The target is a DUF3108 domain-containing protein. Its site combines a strand available for backbone pairing with neighboring strands and loops rich in aromatic and basic side chains.

Target sequence: MTTCKRVMCCLAFFTCCASSTWAQTANPYMPAVGNKPYLLRSYLMFEGKKRTHVISVGTPEKVSYSYDLKQGALLQIWRGQFIDVTEMWKDRGEPQLAKPLGSVLPLSAAPAIAALADKDTVWPDSIAFDGLQNKGYVLDKNKMPTFSYSSNGADINDRIVVQNGGGSIDRTISISNSKELLYCRIAAGPVIEALKDNTYSVGNKAYSIKVGAESKAFIRKTKNGQELLAPLAKGTASLTYSLIW

Starting minibinder, 94 residues: EPFRVADPDDVRRFSVNGDTAVVHLDDGSTRTIVRRRDGDDIVVTARDEDGRVLSVARFPLSRPDHSAVGDVEFDPERSPDLLRILVALDWDRR

Backbone model:
Amino acid sequence: MTTCKRVMCCLAFFTCCASSTWAQTANPYMPAVGNKPYLLRSYLMFEGKKRTHVISVGTPEKVSYSYDLKQGALLQIWRGQFIDVTEMWKDRGEPQLAKPLGSVLPLSAAPAIAALADKDTVWPDSIAFDGLQNKGYVLDKNKMPTFSYSSNGADINDRIVVQNGGGSIDRTISISNSKELLYCRIAAGPVIEALKDNTYSVGNKAYSIKVGAESKAFIRKTKNGQELLAPLAKGTASLTYSLIW
Amino acid sequence: EPFRVADPDDVRRFSVNGDTAVVHLDDGSTRTIVRRRDGDDIVVTARDEDGRVLSVARFPLSRPDHSAVGDVEFDPERSPDLLRILVALDWDRR
């Protein structure tokens, strides 16, 4: 019976440790992401402004992002736990911000799509108050969203999917009914370096962008650094690229 | 009362047009959500396909209070759809 007692003590100790590990109380203000993406509204400070029309998306791969519905902008991406919304929902304190719980990589608040008079036209910082009409979103079979809006005289679908087990985010922007050539700004940073196979390094290798071979993407210089743009032909066009970090 | 439209796991699509949203569920059913301004408040009403009211929520619409969620009567454990609806309906316009 000595061996059974030792096994029972080890099982009890292991059960206590396992119970303690698995008995974590769910925190409703730090929502866990299960087998499906979790979409929630977020108030964020980003580039010196409180952004109030943001959806944050947590995924089972522990890759998350924030999407500004008023800009069609992918603001930030991160790895790790999803988000703390305690300030928004429980404390109701100032400034009522959602706080990503992972290692955040900031991208940009500027609109993803613009019309440019020429290749030297400055990229807009924002869309005018009534310049974007949100149309909602559609969830695929894995509950990953495609955001829909109209802007610049075009209908836009913006599909954002975590791929490669969390190794990348793939973004597909599709336009239709456009009356003119439009552009997507894929990236902006202090430095952008073209690499092989339609790949670009952004911000001293802070992350990489891989574009489709047919994208006609190009780097241009700006006052504050460089931008990676791609044309979106009049009428119907699409662009797919991957964010890798 | 918690604001409930549907189980978020059953949602297939949000379609938004102005002050009206339609939630499409995986089983093909819909819910209709209408936002209206009532003085200094926004009132959001969800209805089923028969027009039966499922939920009503009221929030203040004020410029300082747009940064504060605390004036909204909801519980995130009980009203997860409201959080998605508010973003989809763009109700925070100033």
């Amino acid at each position: 019976m000595t061996t059974c007692k030792r096994v029972m003590c080890c099982l009890a100790f292991f059960t206590c440790c396992a119970s303690s590990t698995w008995a974590q109380t769910a925190n409703p203000y730090m929502p866990a992401v299960g087998n499906k993406p979790y979409l929630l509204r977020s108030y964020l400070m980003f580039e010196g402004k409180k952004r109030t029309h943001v959806i944050s998306v947590g995924t089972p791969e522990k890759v998350s992002y924030s999407y500004d519905l008023k800009q069609g902008a992918l603001l930030q991406i991160w790895r790790g736990q999803f988000i703390d919304v305690t300030e928004m929902w429980k404390d109701r304190g100032e400034p009522q911000l959602a706080k990503p719980l992972g290692s955040v990589l900031p991208l940009s608040a500027a609109p993803a799509i613009a019309a440019l008079a020429d290749k030297d036209t400055v990229w807009p910082d924002s869309i005018a108050f009534d310049g974007l009409q949100n149309k909602g979103y559609v969830l695929d079979k894995n509950k990953m969203p495609t955001f829909s809006y109209s802007s610049n005289g075009a209908d836009i679908n913006d599909r954002i999917v975590v791929q490669n087990g969390g190794g990348s985010i793939d973004r597909t922007i599709s336009i239709s009914n456009s009356k003119e050539l439009l552009y997507c700004r894929i990236a902006a940073g202090p430095v952008i370096e073209a690499l092989k196979d339609n790949t670009y390094s952004v911000g001293n290798k802070a992350y990489s962008i891989k574009v489709g071979a047919e994208s006609k993407a190009f780097i241009r210089k700006t006052k504050n650094g460089q931008e990676l743009l791609a044309p979106l032909a009049k009428g119907t066009a699409s662009l797919t690229y991957s964010l890798i970090w | 009362e918690p604001f409930r439209v549907a189980d978020p796991d059953d949602v297939r699509r949000f379609s938004v047009n102005g002050d009206t949203a339609v939630v499409h569920l995986d089983d093909g059913s819909t819910r209709t959500i209408v936002r209206r301004r009532d003085g200094d408040d926004i009132v959001v009403t969800a209805r089923d396909e028969d027009g039966r009211v499922l939920s009503v929520a009221r929030f203040p619409l004020s410029r300082p209070d747009h940064s504060a969620v605390g004036d909204v009567e909801f519980d995130p454990e009980r009203s997860p759809d409201l959080l998605r609806i508010l973003v989809a309906l763009d109700w925070d316009r100033r």

All structures and outcomes here are computed rather than measured, so real binding may differ.

At the start, binder R12, F14 and V16 pair with the backbone of target L139, Y137 and K135. A binder helix and the long loop after it cover the area around target R41 and W89. Each candidate mutates the incumbent, meaning the best design so far, and its mutations are dropped unless it improves on that design.

The binder bearing R84A and R93A is predicted to stick about as well as the incumbent. These loop arginines give up hydrogen bonds to the backbone of target L39 and F129, along with a salt bridge to target D130. The pose shifts and A93 still rests against F129, so those polar links look dispensable.

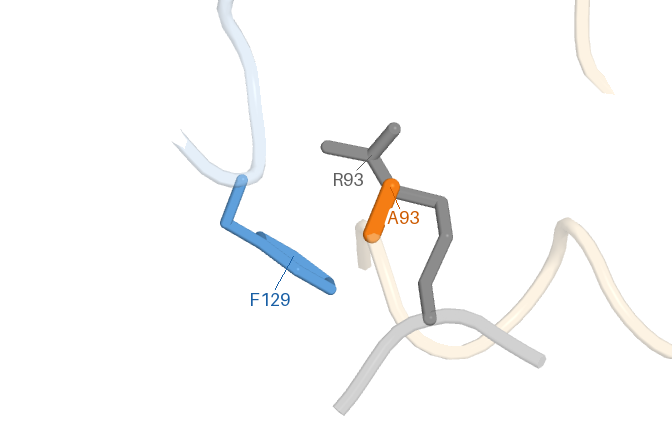
R93A beside target F129, with the old side chain gray, the new one orange and target residues blue. In every panel, a dashed line is a polar contact in that particular model; some don't hold up in repeat predictions, and the text doesn't count them.

R12A is modelled as highly unfavorable for binding. The arginine sits in the binder's first strand, hydrogen bonding to the backbone of target L139 through both its main chain and its side chain. With alanine, no reliable pose emerges. Alanine could still pair through its backbone, which suggests that the side chain helps seat the strand.

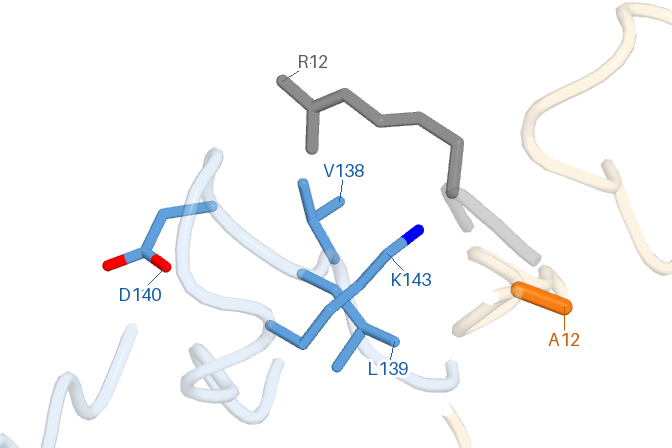
R12A with target V138, L139, D140 and K143.

For A68R, predicted binding moves in neither direction. The helix alanine makes a backbone hydrogen bond to target Q96, whereas arginine, for all its reach, finds no lasting partner.

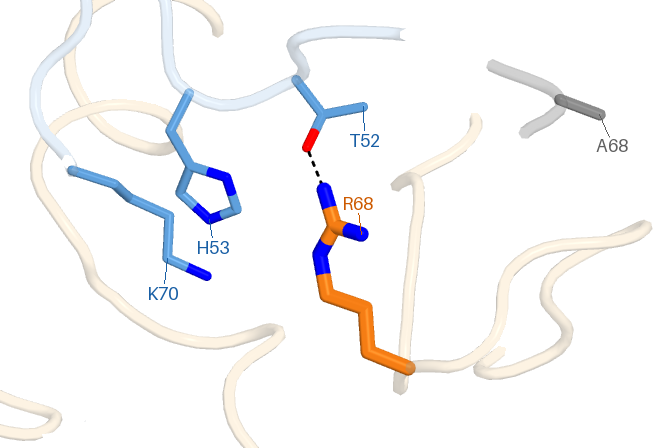
A68R with target T52, H53 and K70.

If R13F and S15Y are introduced, binding is expected to weaken sharply. Binder R13 lies against target V138, S15 grazes target K135, and the candidate cannot be placed with any certainty. Two aromatic rings may crowd this face of the paired strands, though their effects cannot be separated.

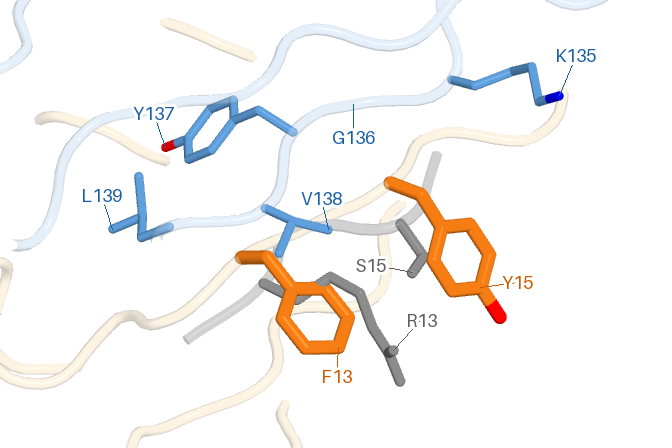
R13F and S15Y along target K135 to L139.

With A68G, computed affinity stays roughly put. The backbone bond to target Q96 goes again, as does the salt bridge from binder D92 to target R41. Since alanine, arginine and glycine fare alike, position 68 seems to contribute little.

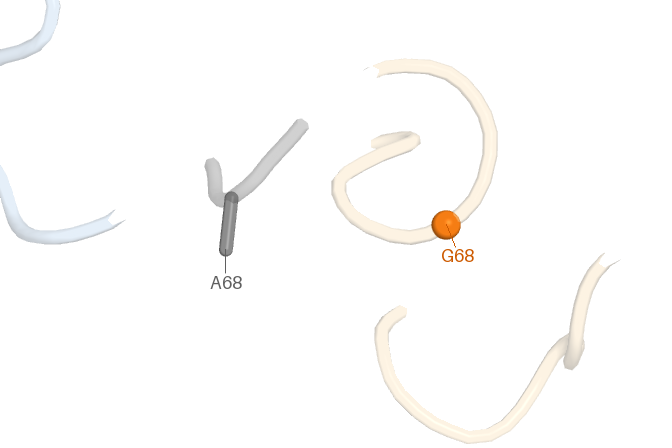
A68G, with no target residue near enough to show.

The binder bearing A88F is predicted to stick better than the incumbent. This loop position loses its backbone hydrogen bond to target N134, and the new ring only brushes target R41. The benefit may come from the accompanying shift in pose: binder D71 forms a salt bridge with target R92, binder L83 pairs with the backbone of target R41, and binder R84 leans on target Y38. A88F is carried forward.

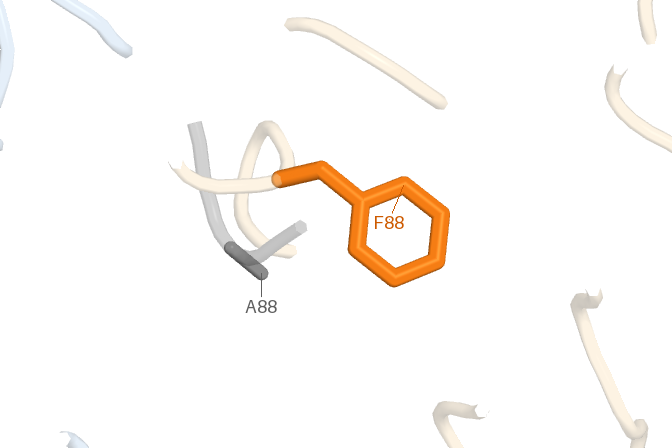
A88F, with no target residue within drawing distance.

Together, D9W and S15Y are strongly unfavorable for predicted binding. W9 loses the backbone bond that aspartate makes to target K143, while Y15 merely skims target K135 and V138. The pose shifts, separating binder F74 from target W89. Both candidates containing S15Y fare very poorly, which casts suspicion on it without isolating it.

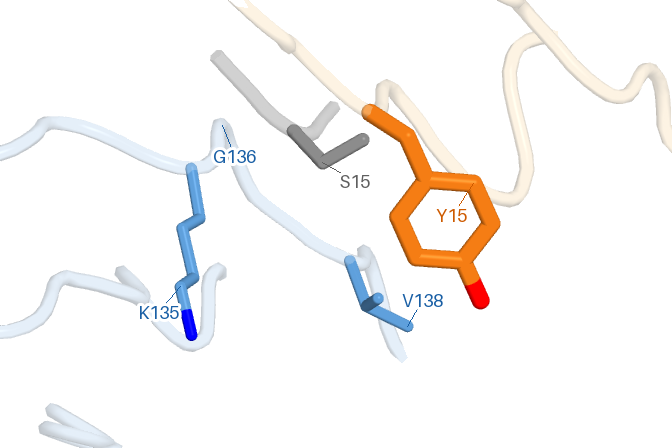
S15Y with target K135, G136 and V138.

For D9W with L86Y, the predicted direction is downward. This time W9 keeps the backbone bond to target K143 and also lies against target K36. Binder L86 lightly contacts target I55, L69 and Y137, but tyrosine holds no contact there. Its larger, more polar ring may fit that hydrophobic patch poorly, though D9W could share the blame.

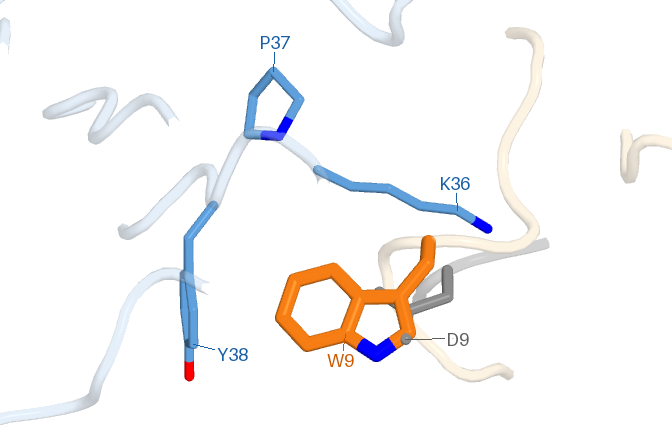
D9W with target K36, P37 and Y38.

If V11I and L83S are introduced, modelled binding stays about the same. Position 11 keeps its hydrogen bond to target K143, as is reasonable for a backbone contact. S83 loses leucine's packing against target W89 and its pairing with target R41, so neither appears essential.

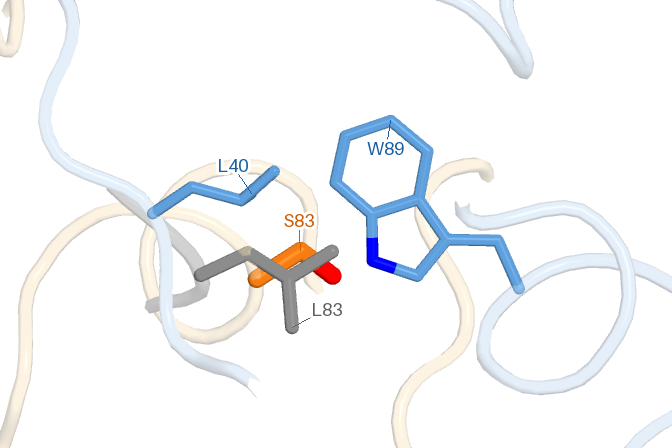
L83S with target L40 and W89.

In the event of D10N plus F74L, affinity is expected to fall steeply. Position 10 stays at the fringe of target K143, but L74 loses the phenylalanine's contact with target W89 and the binder adopts a different pose. Leucine may be a poor substitute for ring-on-ring packing, although the charge removed at position 10 could also matter.

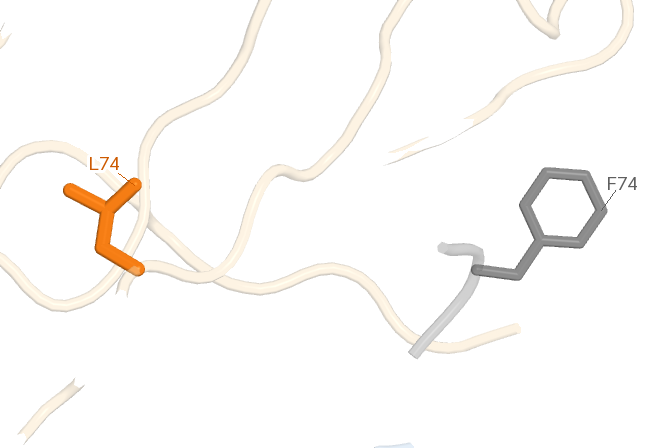
F74L, with no target residue close enough to appear.

The binder bearing H66I and P76A is predicted to hold on about as well as the incumbent. H66 has only a marginal contact with target K50 to lose. P76 touches target Y29 and W89, and alanine retains the latter, apparently enough for this loop.

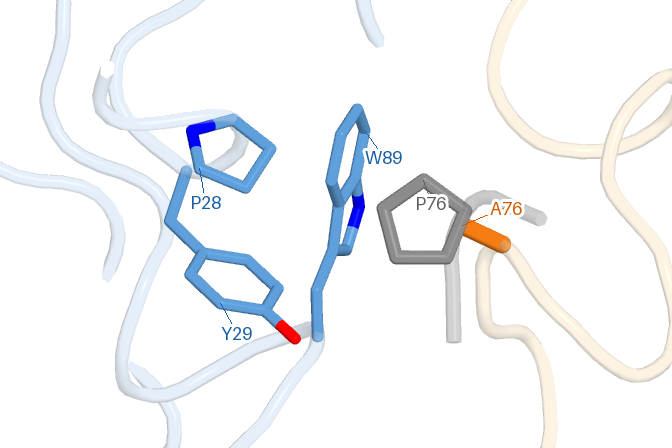
P76A with target P28, Y29 and W89.

V87Y is unfavorable for computed binding. Either side chain rests against target R41, but tyrosine shifts the pose, and binder D71, F74 and L83 lose their respective links to target R92, W89 and R41. The extra bulk in this loop probably nudges other contacts out of place.

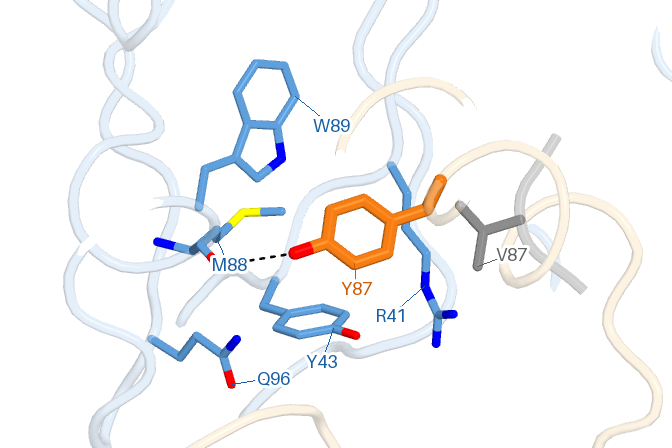
V87Y with target R41, Y43 and W89.

For F14V with F74G, predicted binding goes sharply upward. V14 preserves both backbone pairing and packing with target Y137, and valine's branched shape suits a strand. G74 trades packing against target W89 for a backbone hydrogen bond to target Y29. As the pose shifts, binder G70 hydrogen bonds to target R92, binder E73 forms a salt bridge with target R41, and binder V16 reaches target G136. Removing the ring at 74 may let the helix settle more favorably, but neither mutation is tested alone. Both join A88F in the new incumbent.

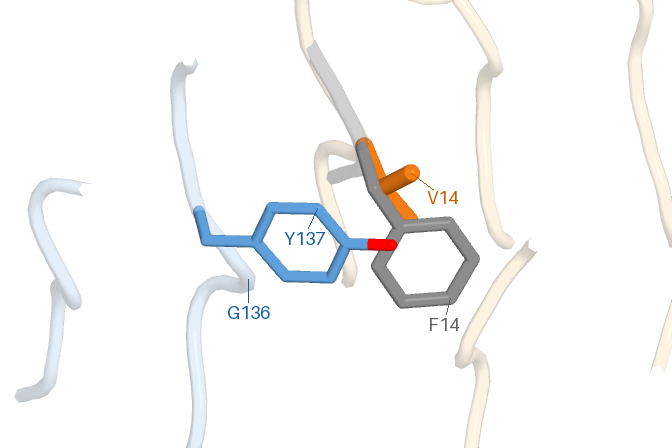
F14V with target G136 and Y137.

If E73P is introduced, binding is expected to weaken. The salt bridge to target R41 disappears, as do the backbone bonds from binder G70 and G74 to the target. Proline removes the negative charge and likely distorts the helix too.

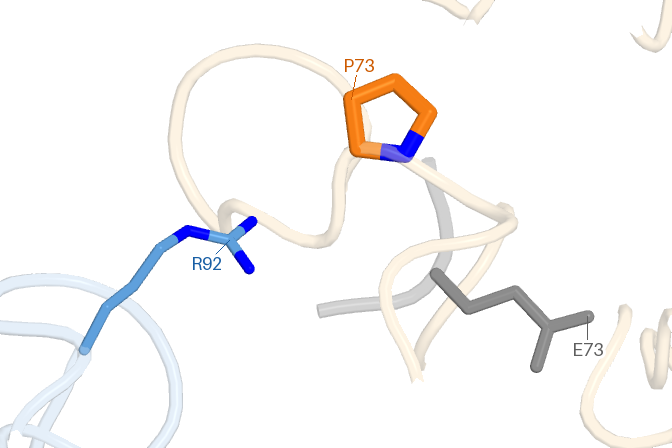
E73P with target R92.

With G74L and R94Y, modelled affinity decreases. L74 reaches target W89 but gives up the bond to target Y29, and binder G70 lets go of target R92. At the binder's tail, Y94 loses arginine's contact with target F129. This fits the idea that bulk at 74 displaces the helix, though the tail may contribute.

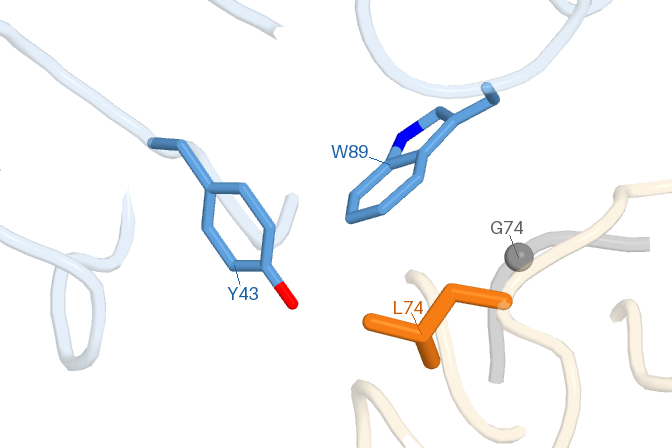
G74L with target Y43 and W89.

The binder bearing D26E and I85V is predicted to stick far worse than the incumbent. E26 keeps the salt bridge to target K143, and V85 loses only a glancing contact with target Y137. Elsewhere, binder V69, G74 and L83 part from target W89, Y29 and P28. The local contacts do not explain why such conservative loop mutations cost so much.

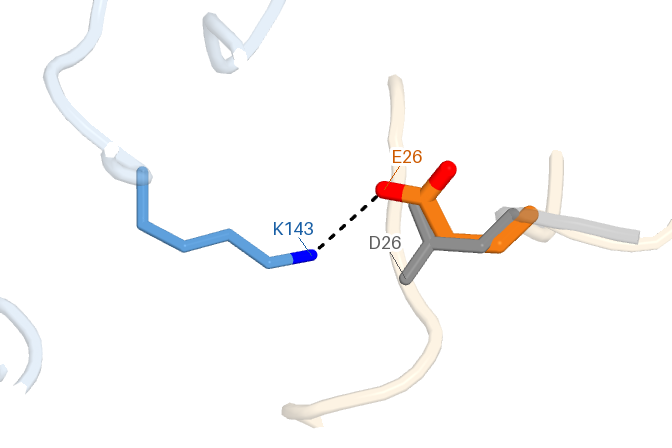
D26E with target K143.

V16H with S67Y is very unfavorable for predicted binding. H16 still pairs with target K135 but loses valine's packing against target G136. Serine 67 only skirts target R92 and Q96, whereas tyrosine lies against target Y43 and M88. In the shifted pose, binder G70 and D71 both lose their bonds to target R92, which may outweigh the new packing.

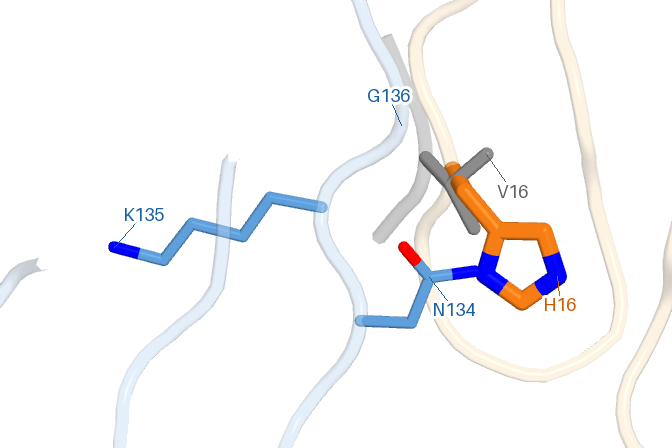
V16H with target N134, K135 and G136.

The best design overall carries F14V, F74G and A88F. It is predicted to bind far better than the start, with a confidently modelled interface.

Final sequence: EPFRVADPDDVRRVSVNGDTAVVHLDDGSTRTIVRRRDGDDIVVTARDEDGRVLSVARFPLSRPDHSAVGDVEGDPERSPDLLRILVFLDWDRR

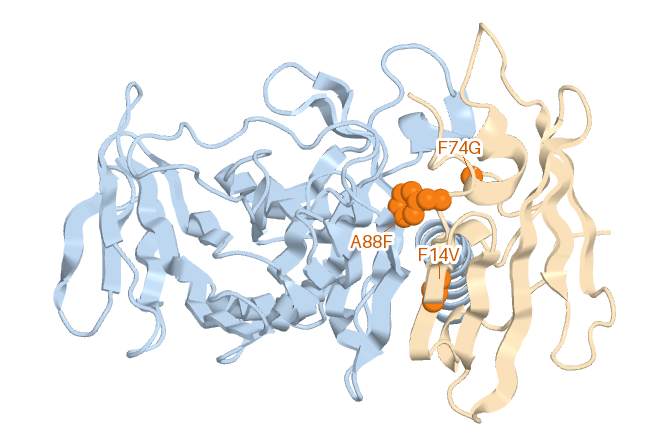
The final complex, with the target pale blue, the binder pale orange and the mutations F14V, F74G and A88F marked by orange spheres.

The predictions favor a binder whose positions 12, 14 and 16 pair with target L139, Y137 and K135, with arginine at 12 and compact valines at 14 and 16. Nearby, binder D26 meets target K143. In the helix, the favored arrangement has glycines at 70 and 74 making backbone bonds, V69 against target W89, and acidic D71 and E73 facing target R92 and R41. The closing loop supplies hydrophobic packing: in the final pose, binder L86, F88 and W91 together cover target H53, I55, L69 and Y137, while binder D90 adds a salt bridge to target R41.

Position 68 is tolerant in the designs tried. The predictions argue against alanine at 12, proline at 73 and tyrosine at 87. Less certainly, because they come only in paired mutations, they also argue against aromatics at 9, 13, 15, 67, 86 and 94, histidine at 16, leucine at 74, and even conservative swaps at 26 and 85.